Researcher: The target is the addiction module antitoxin RelB from Candidatus Peregrinibacteria, possibly just one domain of it.

Its sequence is: MAFRSSAKRDLARIARPLRRTILAACRDVFDDWAIGKPLRGPLSGYRMHRAGVYRILYAVRESASIEIVAIGHRKDIYERVTK

The starting design is a 64-residue minibinder: MRETKRAIDRAARRDPREGIDVANRAIDRLEDEMERTGAGDGSEPSDQIDELDAIRIRLYALAN

This is the structural model for those sequences.
């Protein structure tokens, strides 16, 4: 269970009051990776879980281990990750 | 939702960025609806936002 370096940086940019909420949503993903929705097209292979207006993008590796790859506001995250 | 997707398609034929703008406005309206009604994840507006996100992902890939 891991956060990618980019996701750690993303989390550090989020205001402290929201960070706790987002970390709780990340724990929910780690507890049951199936709660997120699979993404398609350019982001095929990733899943997305919602935390209010924030999105948590993650991958499930072959060992069923979970890597959080990006965290961001819905308005920003998809442009940033499809570059 | 079908009309929204058609509007996005028309705008995106001109410029993928225009399609993204239409989708963003539609998502904003759906989020306002959810706040007004107390609708949460798994609701129809929430599912519609997820569909619009999928469209935006494709358009961002085209714009890059």
């Amino acid at each position: 269970m891991a956060f990618r370096s980019s996701a750690k940086r993303d989390l550090a940019r989020i205001a402290r009051p929201l960070r706790r909420t987002i970390l709780a949503a990340c724990r929910d993903v780690f507890d049951d990776w199936a709660i997120g929705k699979p993404l398609r097209g350019p982001l095929s292979g990733y899943r997305m879980h919602r935390a209010g207006v924030y999105r948590i993008l993650y991958a499930v590796r072959e060992s069923a281990s979970i890597e959080i790859v990006a965290i961001g506001h819905r308005k920003d995250i998809y442009e940033r990750v499809t570059k | 939702m079908r009309e929204t997707k058609r509007a996005i398609d028309r705008a995106a034929r001109r410029d993928p960025r225009e399609g993204i703008d239409v989708a963003n406005r539609a998502i904003d309206r759906l989020e306002d609806e959810m706040e007004r009604t107390g609708a949460g994840d798994g609701s129809e507006p929430s599912d519609q936002i997820d569909e619009l996100d999928a469209i935006r992902i494709r358009l961002y890939a085209l714009a890059n």

What is the site like?

Modeller: Every structure and outcome here is computed, not measured. The site is largely basic: the target presents R50 and R55 on strands, and K37, R74 and K75 on loops. It also offers a hydrophobic patch, where loop residues L39, P42 and L43 meet Y78, on a helix that carries E79 and T82. The binder faces this surface with helices 2 and 3. Each round compares one substitution with the template, meaning the best design so far.

Researcher: Does R58S favour binding or disfavour it?

Modeller: It strongly disfavours it in the prediction. Binder R58, on helix 3, only grazes target P42, yet the serine variant has no reliable placement on the target. So marginal a contact doesn't explain the loss. The starting design remains the template.

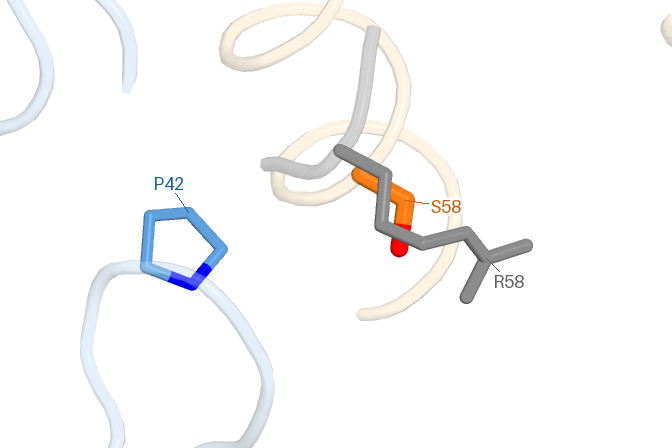
R58S near target P42, with the old side chain gray, the new one orange and target residues blue. Only one of the repeated predictions is pictured each time, with dashes for its possible hydrogen bonds; only those that persist from model to model count as bonds in the text.

Researcher: Say what Y60W does to the interaction with the target.

Modeller: It is predicted to loosen it greatly. Binder Y60, on helix 3, rests against target Y78 and E79. With tryptophan, the pose becomes uncertain. Perhaps this template cannot accommodate the larger ring, though there are no trustworthy new contacts to show that. Tyrosine stays.

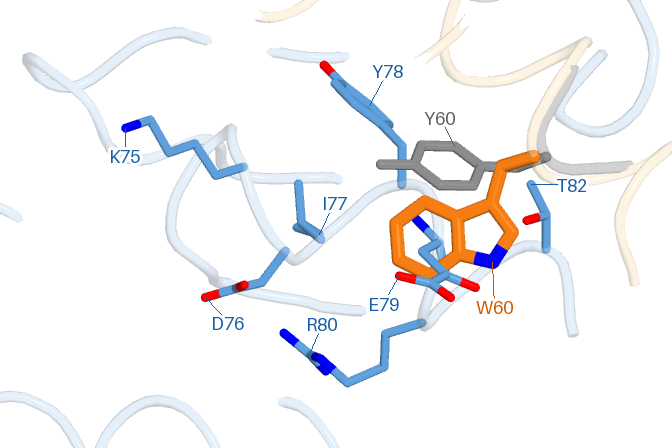
Y60W laid onto the earlier design's pose, with target K75, Y78, E79 and T82 among its neighbours.

Researcher: Weaker or stronger: the binder with I27Q?

Modeller: Weaker, as modelled. Binder I27, on helix 2, lies against target R74, while the glutamine variant finds no convincing pose. Glutamine may give up hydrophobic contact without offering the arginine a charge in return. The template is unchanged.

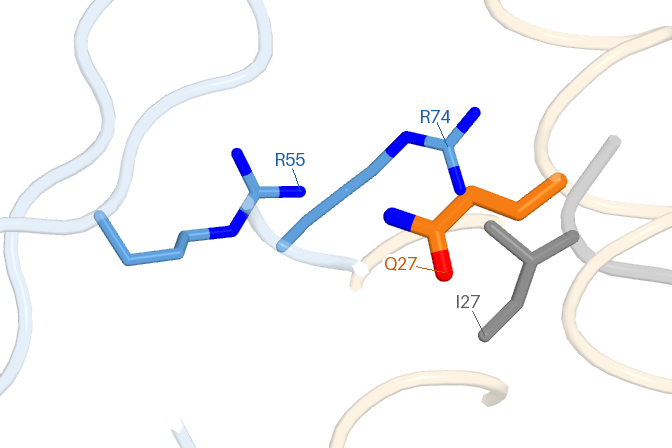
I27Q beside target R55 and R74.

Researcher: Good or bad for binding: R56L?

Modeller: Very good, by the prediction. Binder R56, on helix 3, hydrogen-bonds to the backbone of target R74, but also brings two positive charges close together. Leucine instead packs against target R74 and Y78, probably trading repulsion for a nonpolar fit. Binder N24 also gains hydrogen bonds to target R74 and contact with K75. These gains seem to outweigh the loss of salt bridges from binder D47 and D50 to target K37, and of binder E31's packing against target R74. The R56L variant becomes the template.

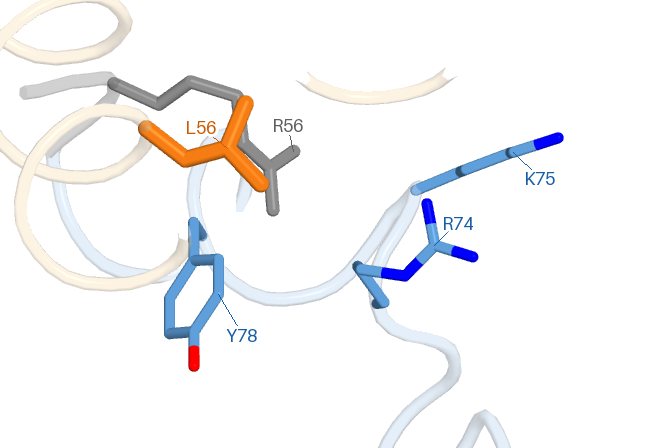
R56L with target R74, K75 and Y78.

Researcher: Does I27E cost us anything in binding to the target?

Modeller: No, it gains predicted binding. Glutamate keeps the isoleucine's contact with target R74 and adds salt bridges to target R55 and R74. Binder N24 loses a hydrogen bond to target R74, and packing lapses between binder D53 and target M48, and between binder L56 and target R74. Charge is the likely benefit, since the similarly shaped but neutral glutamine does harm, albeit on an earlier template. I27E is carried forward.

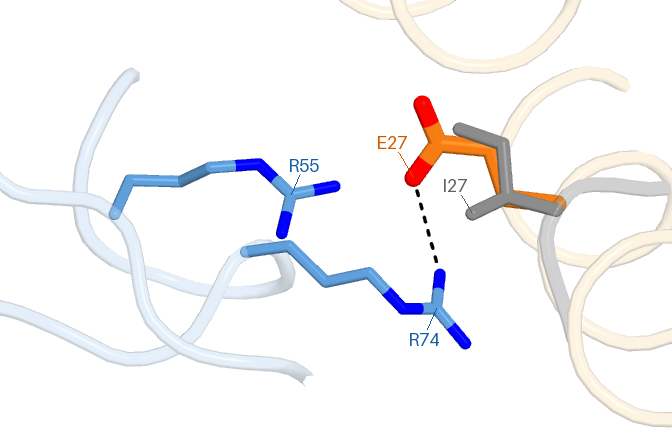
I27E with target R55 and R74.

Researcher: Does D21K favour binding or disfavour it?

Modeller: Neither, it seems from the prediction. Binder position 21 is on helix 2, and neither aspartate nor lysine makes a lasting contact with the target. That may be why even a charge reversal goes unnoticed. The template keeps D21.

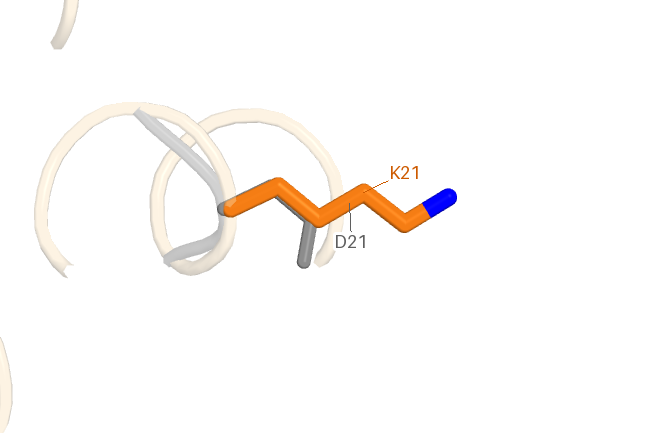
D21K, with no target residue near enough to be drawn.

Researcher: Say what Y60W does to the interaction on the present template.

Modeller: It tightens the modelled interaction. Here binder Y60 hydrogen-bonds to the backbone of target K75 and lies against target Y78 and E79. Tryptophan drops the hydrogen bond but keeps the packing, and binder N64 gains a hydrogen bond to the backbone of target E79. The same substitution fares very badly on the starting design, so R56L and I27E, singly or together, may settle the binder enough for the broader ring to be useful. W60 joins the template.

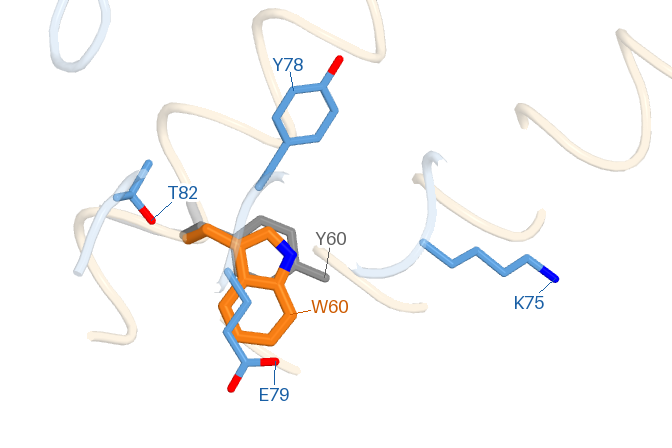
Y60W with target K75, Y78, E79 and T82.

Researcher: Weaker or stronger: the binder with E27K?

Modeller: Much weaker, as computed. Lysine still leans on target R74, but both of the glutamate's salt bridges vanish and a positive charge now sits near target R55. Backbone hydrogen bonds from binder N24 and S46 go too, and a new bridge from binder D41 to target R50 doesn't compensate. Attraction has probably turned into repulsion, and E27 stays.

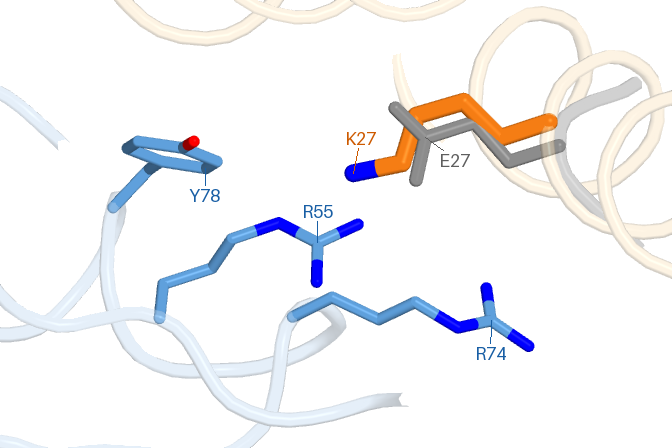
E27K among target R55, R74 and Y78.

Researcher: Good or bad for binding: E27D?

Modeller: Bad, in the prediction, although aspartate retains both salt bridges and the contact with target R74. Elsewhere, binder E31 stops packing against target R74, and at target R50 the backbone hydrogen bond from binder S46 gives way to a bridge from binder D41. The shorter acid may have to shift the binder to reach its partners, suggesting that length matters as well as charge. The template keeps glutamate.

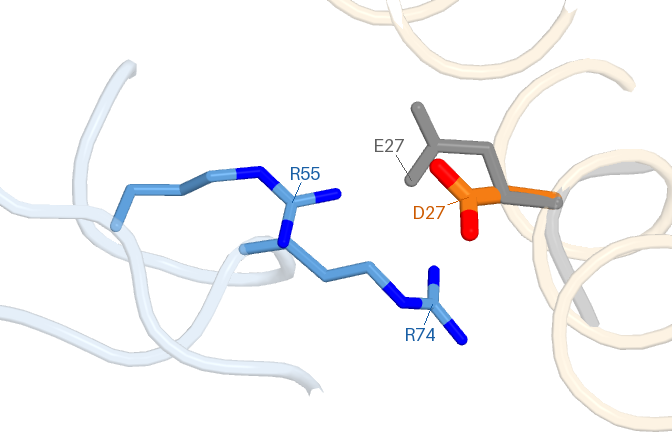
E27D next to target R55 and R74.

Researcher: Does I57K cost us anything in binding?

Modeller: Yes, a great deal of predicted binding is lost. Binder I57, on helix 3, nestles among target L39, P42, L43 and Y78. With lysine, no dependable pose emerges. Burying a charge in that hydrophobic patch is presumably too costly, and isoleucine is retained.

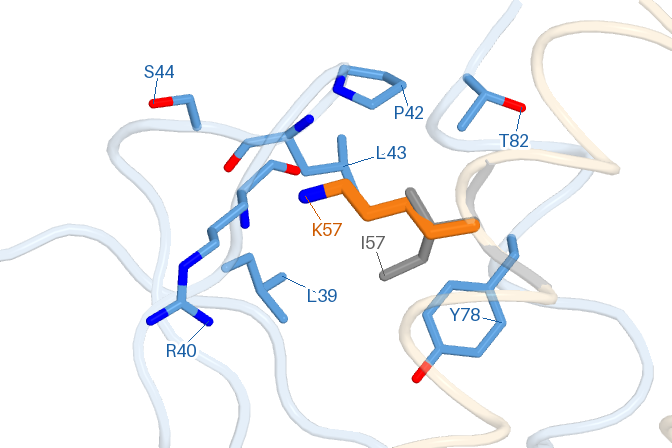
I57K laid onto the earlier design's pose, with nearby target residues including L39, P42, L43 and Y78.

Researcher: Does A61V favour binding or disfavour it?

Modeller: Neither, as far as the prediction shows. Binder A61, late in helix 3, touches target P42, and valine also reaches target T82. There appears to be room for the branched side chain, but the extra contact brings no clear advantage. Alanine stays.

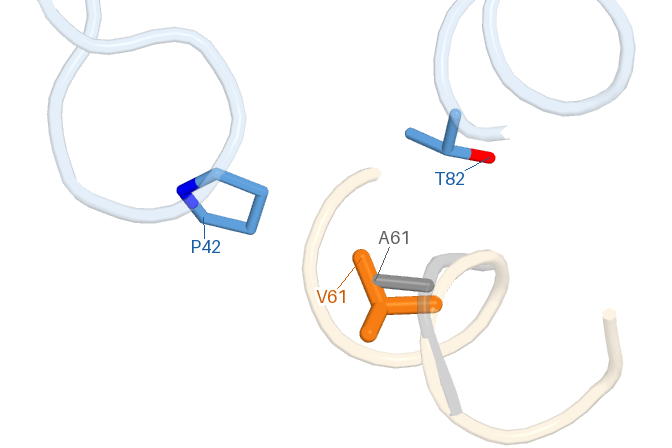
A61V with target P42 and T82.

Researcher: Say what N24D does to the interaction.

Modeller: Nothing notable; the modelled interaction holds. Binder N24, on helix 2, hydrogen-bonds through its backbone to target R74 and rests against target K75. Aspartate loses that packing but keeps the bond, which needs no particular side chain. Its charge finds no salt bridge, and the template keeps N24.

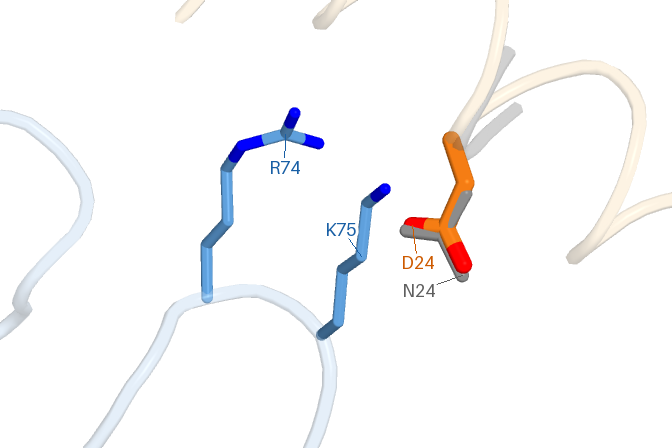
N24D beside target R74 and K75.

Researcher: Weaker or stronger: the binder with D50M?

Modeller: Neither, by the prediction. Binder D50, on helix 3, forms salt bridges with target K37 and R50, whereas methionine packs against target K37 and M48. Target R50 gains a bridge to binder D41, while losing its contact with binder I49 and its bond to the backbone of binder S46. The exchanges seem to balance, so D50 remains.

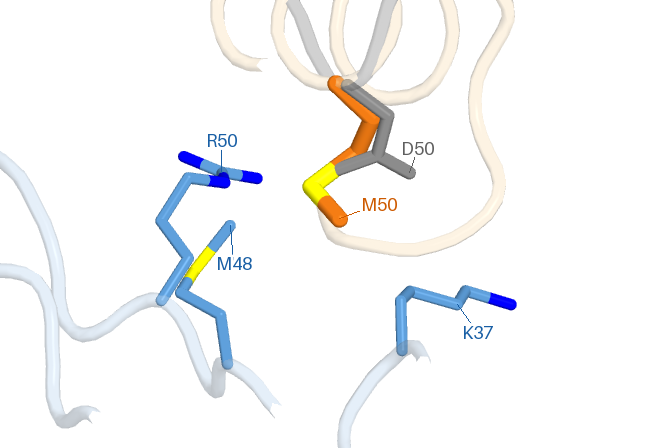
D50M with target K37, M48 and R50.

Researcher: Good or bad for binding: E31D?

Modeller: Neither good nor bad, as computed. Binder E31, on helix 2, both packs against target R74 and pairs with its charge. Aspartate keeps only the salt bridge, which appears to be enough. Shortening the acid is tolerated better here than at binder position 27, but the template keeps E31.

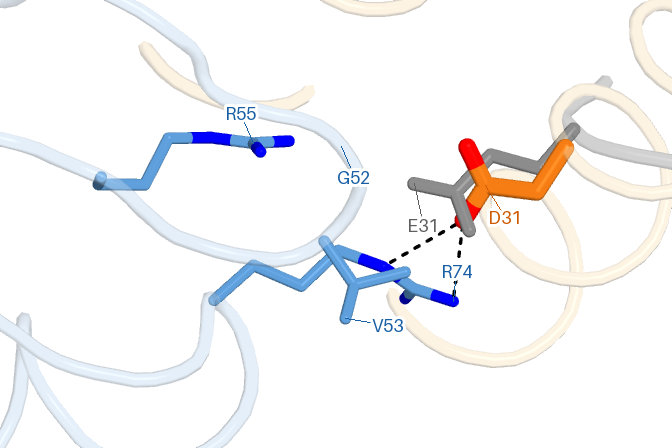
E31D near target G52, V53, R55 and R74.

Researcher: Does E31W cost us anything in binding?

Modeller: Yes, predicted binding falls sharply. Tryptophan cannot replace the glutamate's salt bridge to target R74, and the variant cannot be placed with any certainty. Lost charge, added bulk or both could be responsible. It is not carried forward.

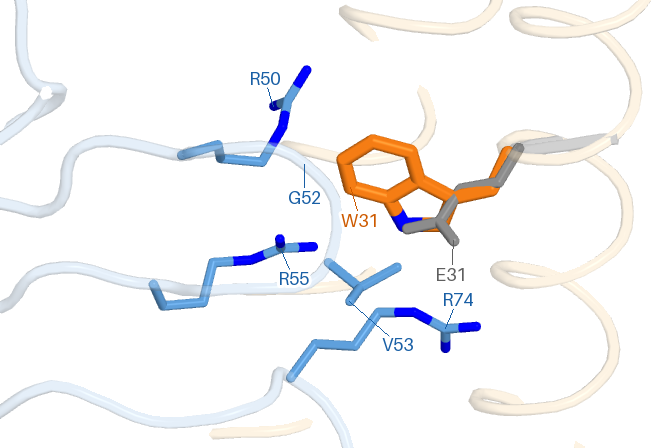
E31W laid onto the earlier design's pose, with target R50, G52, V53, R55 and R74.

Researcher: Does S46A favour binding or disfavour it?

Modeller: Neither, the prediction suggests. Binder S46, on helix 3, hydrogen-bonds to target R50 through both backbone and side chain. Alanine only brushes that arginine, and binder I49 loses contact with it too. However, binder D41 gains a salt bridge to it, which may make up the difference. Serine stays.

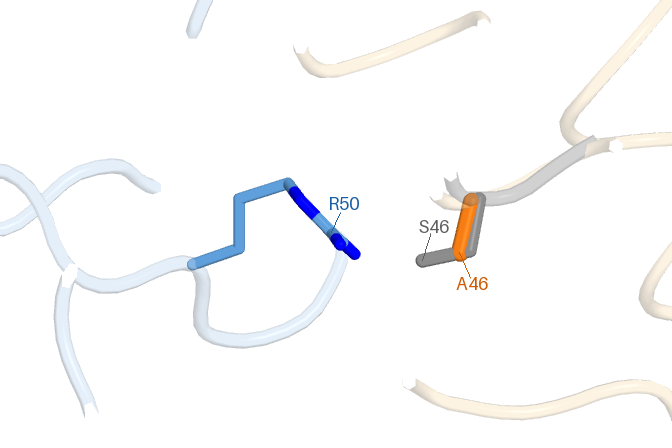
S46A beside target R50.

Researcher: Say what W60R does to the interaction.

Modeller: It greatly loosens the predicted interaction. Like tryptophan, arginine lies against target Y78 and E79. It even adds a salt bridge to target E79 and a hydrogen bond to the backbone of target K75, while binder D41 pairs with target R50. These contacts don't explain the loss. Possibly a flexible cation near a basic surface is a poor replacement for a rigid aromatic ring. W60 is kept.

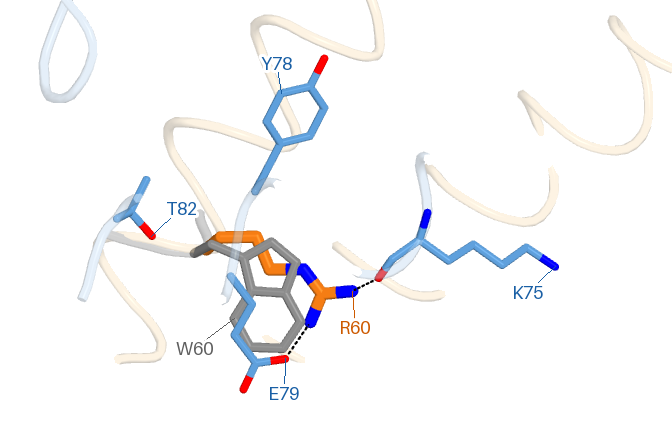
W60R with target K75, Y78, E79 and T82.

Researcher: Which design comes out best overall?

Modeller: The one carrying R56L, I27E and Y60W. It is predicted to bind far better than the starting design, and its interface is modelled with confidence.

Its sequence is: MRETKRAIDRAARRDPREGIDVANRAEDRLEDEMERTGAGDGSEPSDQIDELDAILIRLWALAN

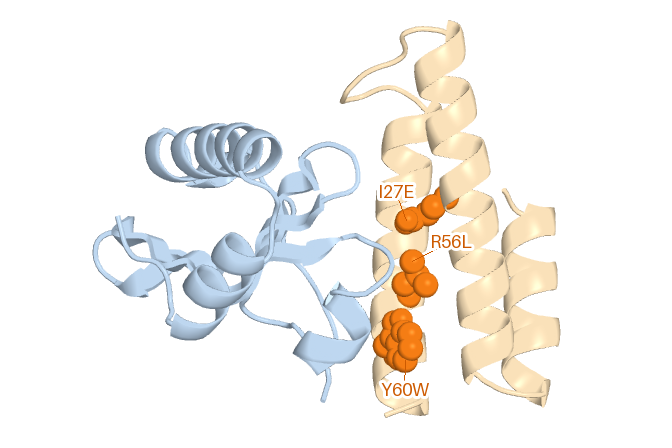
The whole final complex, with the target pale blue, the binder pale orange and the substituted side chains E27, L56 and W60 as orange spheres.

Researcher: So what does this target want from a binder?

Modeller: The predictions favour acids on helix 2 and a nonpolar patch on helix 3. Binder E27, D28 and E31 gather around target R74, with binder E27 and D53 also pairing with target R55. Binder position 27 does best with glutamate's reach, while position 31 accepts either acid. On helix 3, binder L56, I57 and W60 all meet target Y78, and the isoleucine extends to target L39, P42 and L43. Binder position 60 suits an aromatic ring, though tryptophan helps only on the template already carrying L56 and E27.

Binder positions 21, 24, 46, 50 and 61 each tolerate the one alternative tried. The predictions argue against positive charge at binder positions 27, 56, 57 and 60, and against glutamine at 27, tryptophan at 31 and, for reasons the contacts leave open, serine at 58.